Student: The target is the HTH gntR-type domain of Mb0601, an uncharacterized HTH-type transcriptional regulator from Mycobacterium bovis.

Target sequence: RSVPEEVFEQIATDVLTGEMPPGEALPSERRLAELLGVSRPAVREALKRLSAAGLVEVRQGDVTTVRDF

Starting minibinder: MREVSGSGRNKSLSLVLDGGVLTITLEEDGETEVLRIEYPIPEHLIRILIGSMSKVAEKIREGENAEDSLEDLRLFLPAFAQYAEKKYLRRLAQ

None of these binders has been made or tested; structures and outcomes alike are predictions.

How would you characterise the binding outcome of I48->F in the binder?

Tutor: Predicted binding is greatly impaired. In the starting design, our template, I48 sits in helix 1 against target L16 and F69. The mutant has no reliable pose, so a poor fit for the larger ring is only an inference.

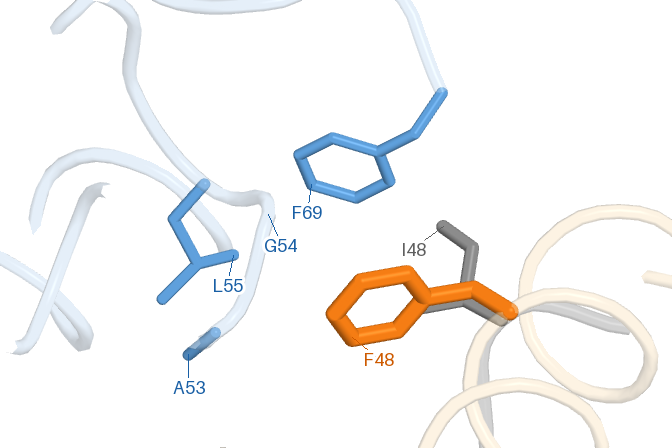
I48->F near target A53, G54, L55 and F69, with the old binder laid onto the new pose (old side chain gray, new orange, target residues blue). Only one of the repeated predictions is pictured each time, with dashes for its possible hydrogen bonds; only those that persist from model to model count as bonds in the text.

Student: Is the mutant with R47->D, I48->M and Y83->Q a downgrade from the template?

Tutor: Yes, a large predicted downgrade. In the template, R47 and I48 both touch target F69, while Y83 in helix 2 meets target L16 and T17. No dependable complex emerges, and the charge reversal cannot be separated from the other changes.

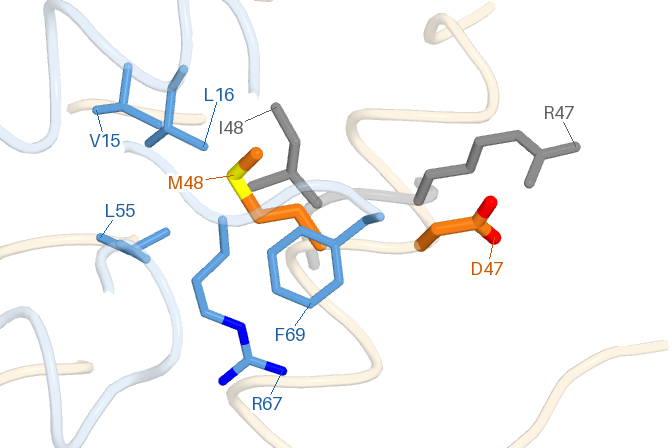
I48->M and R47->D with target V15, L16, L55, R67 and F69.

Student: What consequence do I48->L, S52->F and L75->Y have?

Tutor: Binding is expected to become much weaker. The template's S52 hydrogen-bonds to the backbone of target A53, and its L75, in helix 2, lies against target E5 and F8. Phenylalanine cannot make that bond, and the rings may crowd the interface, but the mutant's placement is uncertain.

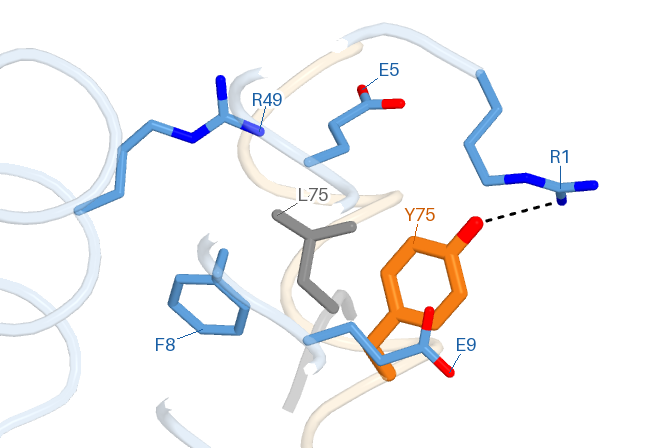
L75->Y with target R1, E5, F8, E9 and R49.

Student: With G51->S, S52->V and K55->Y, does the binder hold on as well?

Tutor: No, it is predicted to hold on less well. The new serine hydrogen-bonds to target R67, as the glycine backbone does, and the tyrosine covers target A53 and G54. But the valine trades the bond to target A53 for contact with target L55, and binder V56 and K59 lose their contacts. Helix 1 may sit less snugly.

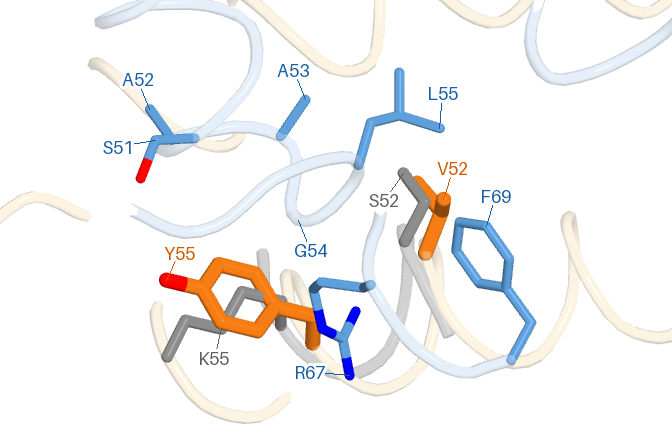
K55->Y and S52->V with target A52, A53, G54, L55 and R67.

Student: Characterise the outcome of I48->F, G51->S and A81->L.

Tutor: Modelled binding is severely impaired. The binder shifts: its F48 meets target L55 in place of L16, its hydrogen bonds to target R67 and A53 disappear, and its D68 lands near the like-charged target E5 and E45. Binder position 81 makes no lasting contact either way.

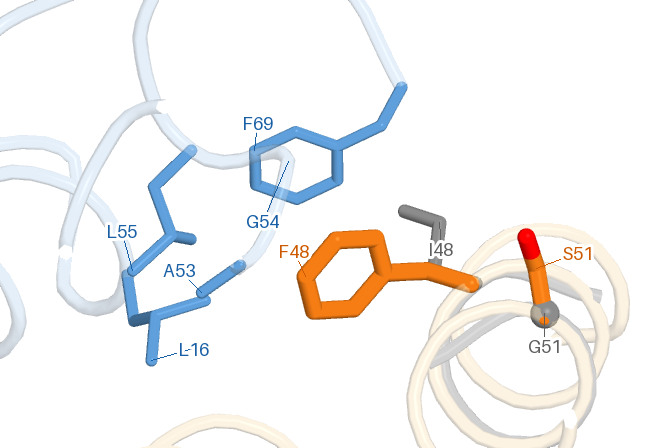
I48->F and G51->S near target L16, L55 and F69, with the old binder laid onto the new pose.

Student: Should I48->F and G51->S with A79->V count as a downgrade?

Tutor: Yes, a steep one in the prediction. The template's A79, in helix 2, only grazes target T13 and L16. Without a trustworthy pose, and with I48->F damaging by itself, this says little about the valine.

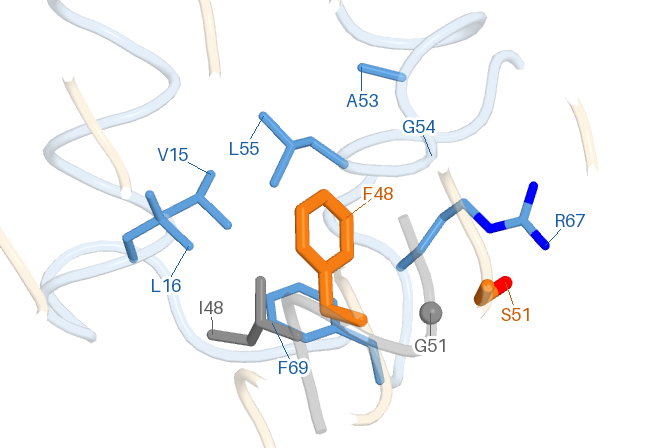
I48->F and G51->S with target V15, L16, R67 and F69.

Student: What do G51->L, L75->A and Y83->S do to binding?

Tutor: Computed binding becomes far weaker, with no settled pose. Leucine adds bulk where the binder's backbone approaches target R67, while alanine and serine remove material that covers target F8 and L16, respectively. Either crowding or lost packing could be responsible.

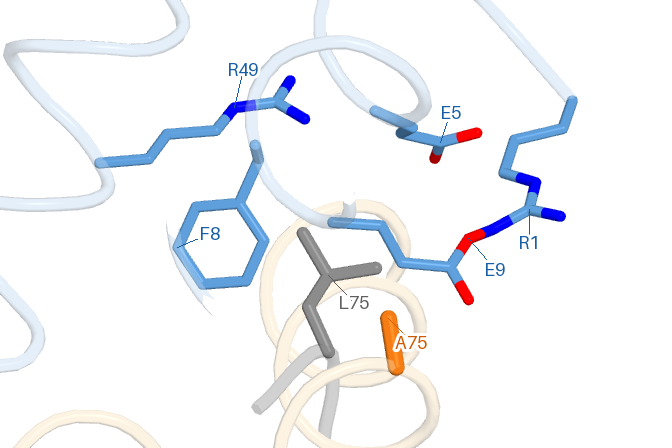
L75->A with target E5, F8, E9 and R49.

Student: Does the F76->L mutant hold on as well as the template?

Tutor: No, its predicted hold is much poorer. From helix 2, F76 spans target F8, A12, L16 and L55; leucine reaches only L16. Despite some new contacts from helix 1, the loss is large, suggesting that this hydrophobic patch needs the ring's breadth.

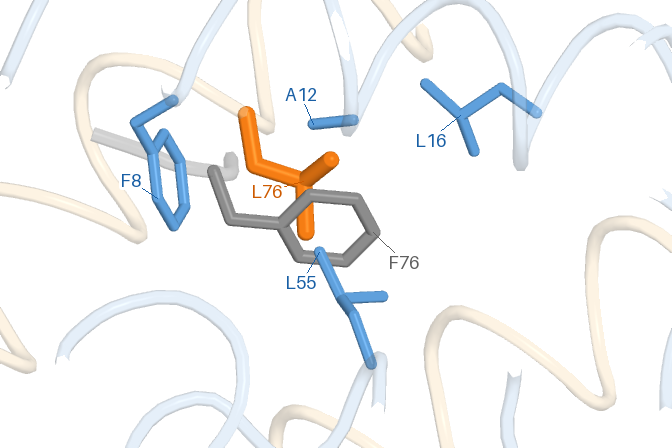
F76->L with target F8, A12, L16 and L55.

Student: How would you describe the outcome of L75->Y, F76->W and F80->L?

Tutor: Predicted binding is badly impaired. In the template these helix 2 residues cover the surface around target F8 and L16. Enlarging the first two and shrinking the third may spoil the fit, though there is no reliable structure to show it.

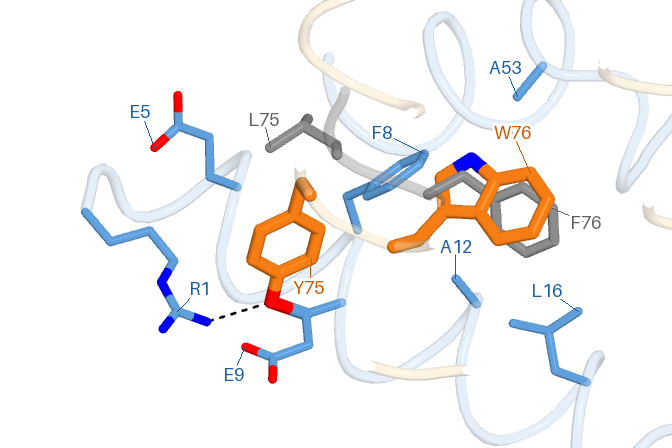
L75->Y and F76->W with target E5, F8, A12 and L16.

Student: Is the mutant with S52->A, D68->E and Y83->Q a downgrade?

Tutor: No, a predicted upgrade, and it becomes the template. Binder D68 in helix 2 has no stable partner, whereas the longer glutamate forms a salt bridge with target R49, albeit near the like-charged target E45. Binder Q83 keeps contact with target L16 and T17, and the alanine gives up serine's hydrogen bond. The bridge may help, but no substitution is isolated.

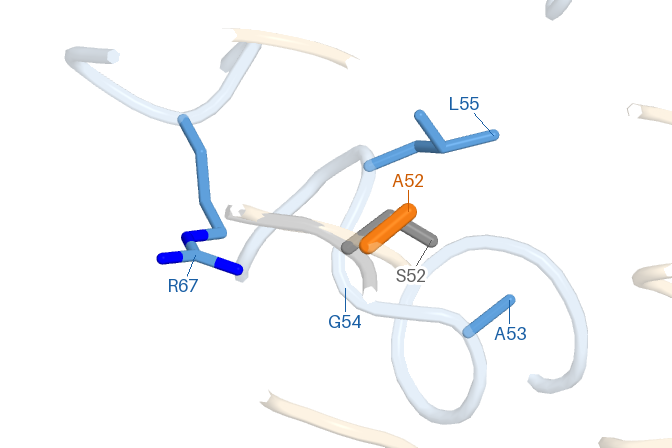
S52->A with target A53, G54, L55 and R67.

Student: What follows from K55->Q, E68->Q and E71->R?

Tutor: Essentially no change in predicted binding, so the template stays. Binder Q55 hydrogen-bonds to the backbone of target S51 and A52, and the arginine removes a negative charge near target E5. Binder Q68, however, loses the salt bridge. Gains and losses may cancel.

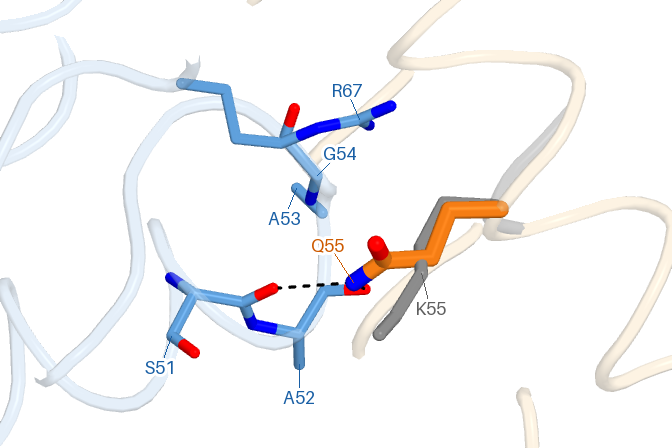
K55->Q with target S51, A52, A53 and G54.

Student: Does the binder keep its hold with I48->F, L75->Y and A79->T?

Tutor: No, it is expected to hold far less well. The template's I48 now touches target V15 as well as L16 and F69, and its L75 meets target E5 and F8. Each substitution adds bulk, but with no credible pose, contacts cannot explain the result.

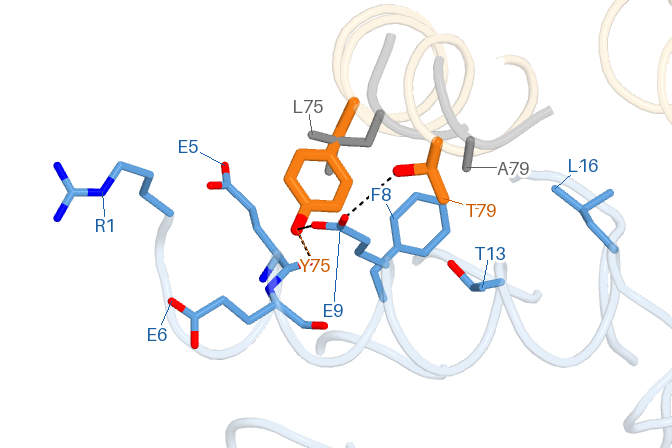
L75->Y and A79->T with target E5, F8, E9, T13 and L16.

Student: Characterise binding with I48->F, K55->H and S69->I.

Tutor: It is greatly impaired in the model. Binder F48 reaches further, to target L55, V66 and R67, while the histidine bonds to the backbone of target A52 and the isoleucine rests against that residue. Yet binder L45 leaves target L16, and binder G51 loses its bond to target R67. The added contacts seem to displace more useful ones.

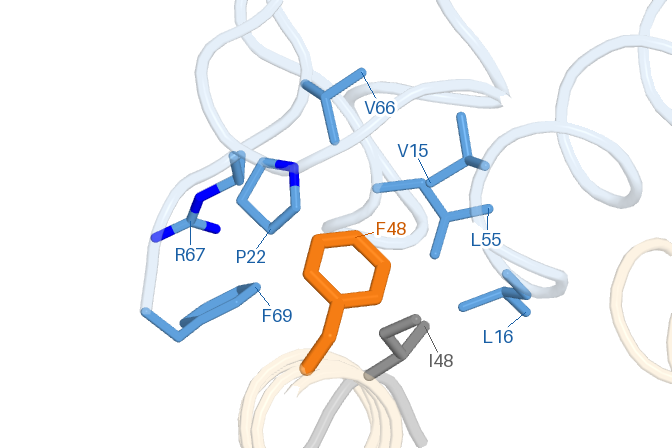
I48->F with target V15, L16, L55, V66, R67 and F69.

Student: Should L45->V be considered a downgrade?

Tutor: Yes, a major predicted downgrade, with no convincing pose. L45 in helix 1 leans on target L16. Valine is shorter and less favorable in helices, so lost reach or a less stable helix could explain it.

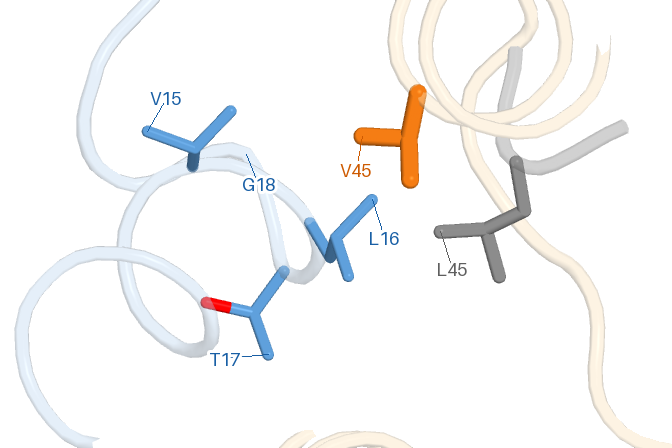
L45->V with target V15, L16, T17 and G18.

Student: What consequence does R47->I have?

Tutor: Modelled binding becomes much weaker. Isoleucine still touches target F69, but binder I48 loses target V15 and L16, and binder F80 also loses target L16. A substitution can apparently keep its own contact while loosening packing elsewhere.

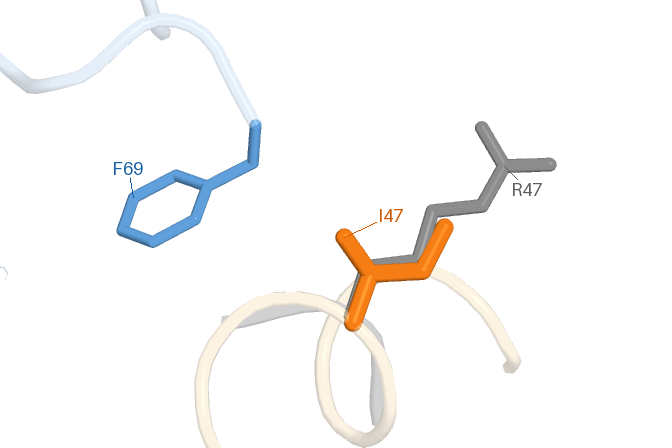
R47->I with target F69.

Student: Does the mutant with A79->V alone hold on as well?

Tutor: Yes, and slightly better by prediction, so it becomes the template. Where alanine only brushes the surface, valine nestles against target E9, A12 and T13, probably filling spare room. Binder S69 also gains a hydrogen bond to the backbone of target A52. The earlier mutant containing this valine likely suffers from its other substitutions.

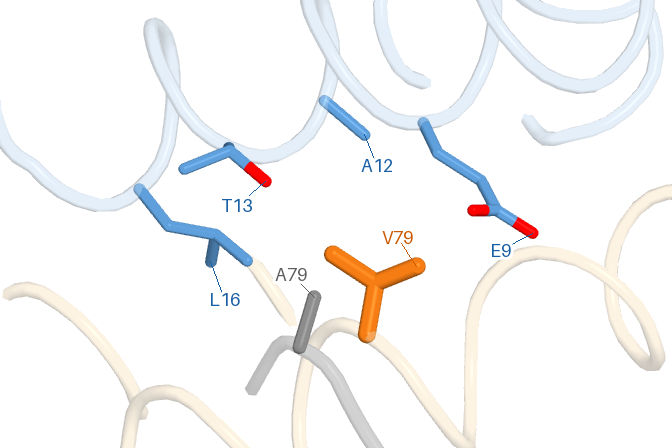
A79->V with target E9, A12, T13 and L16.

Student: How would you characterise K55->H, D72->G and Q82->R?

Tutor: Predicted binding is slightly improved, and this becomes the template. Histidine keeps lysine's contact with target G54 and adds hydrogen bonds to the backbone of target S51 and A52. In helix 2, arginine replaces an unengaged glutamine and pairs with the acidic target E9, while glycine forfeits a salt bridge to target R49. The credit belongs to the combination.

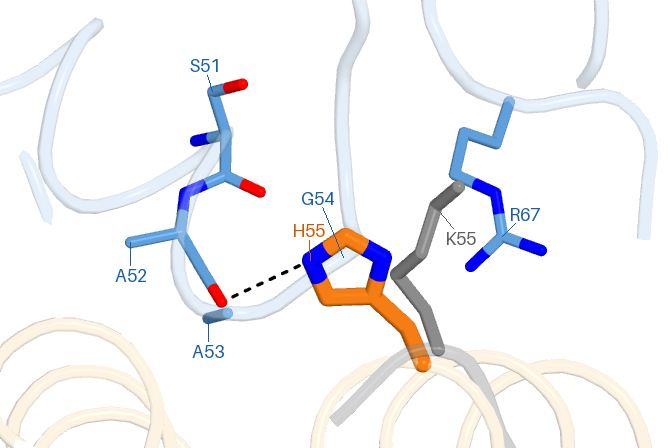
K55->H with target S51, A52, A53, G54 and R67.

Student: Is the mutant with I48->F, K59->L and Q83->Y a downgrade?

Tutor: Yes, a slight predicted one, so the template stays. Binder F48 exchanges target L16 for L55 and V66. Binder G51 and H55 lose their existing hydrogen bonds, though H55 gains one to target R67. The tyrosine adds contact with target T17, and binder position 59 stays unengaged. These gains or the changed template may cushion the phenylalanine.

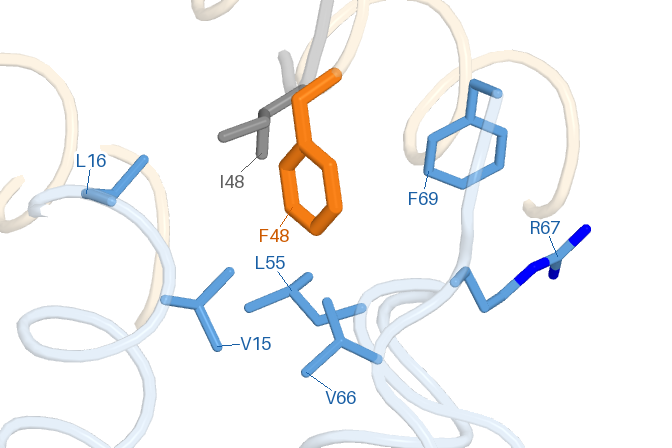
I48->F with target V15, L16, L55, V66, R67 and F69.

Student: Which design ranks best overall?

Tutor: The template carrying S52->A, K55->H, D68->E, D72->G, A79->V, Q82->R and Y83->Q. It is predicted to bind far better than the start, with a confidently modelled interface.

Its sequence: MREVSGSGRNKSLSLVLDGGVLTITLEEDGETEVLRIEYPIPEHLIRILIGAMSHVAEKIREGENAEESLEGLRLFLPVFARQAEKKYLRRLAQ

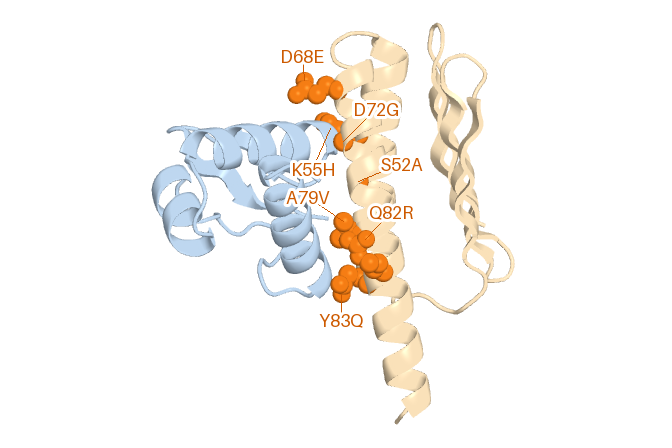
The whole final complex, with the target pale blue, the binder pale orange and side chains that differ from the start as orange spheres.

Student: What does this target want from a binder?

Tutor: The predictions favor closely fitted hydrophobic side chains around target L16: binder L45, I48, F76 and F80, with L75 against target F8 and V79 against target A12 and T13. Single substitutions support leucine at 45, isoleucine at 48, phenylalanine at 76 and, modestly, valine at 79. They also favor arginine over isoleucine at 47.

Around that core, the evidence comes from combinations. It favors small binder residues at 51 and 52, with the G51 backbone bonding to target R67, and a side chain at 55 that can hydrogen-bond to the target's backbone. Complementary charges complete the best design, where binder R82 pairs with target E9 and binder E68 now pairs with target K48.

The predictions argue against shrinking binder L45 or F76, and against phenylalanine at 48, which appears only in mutants that rank below their templates, even when it touches more of the target.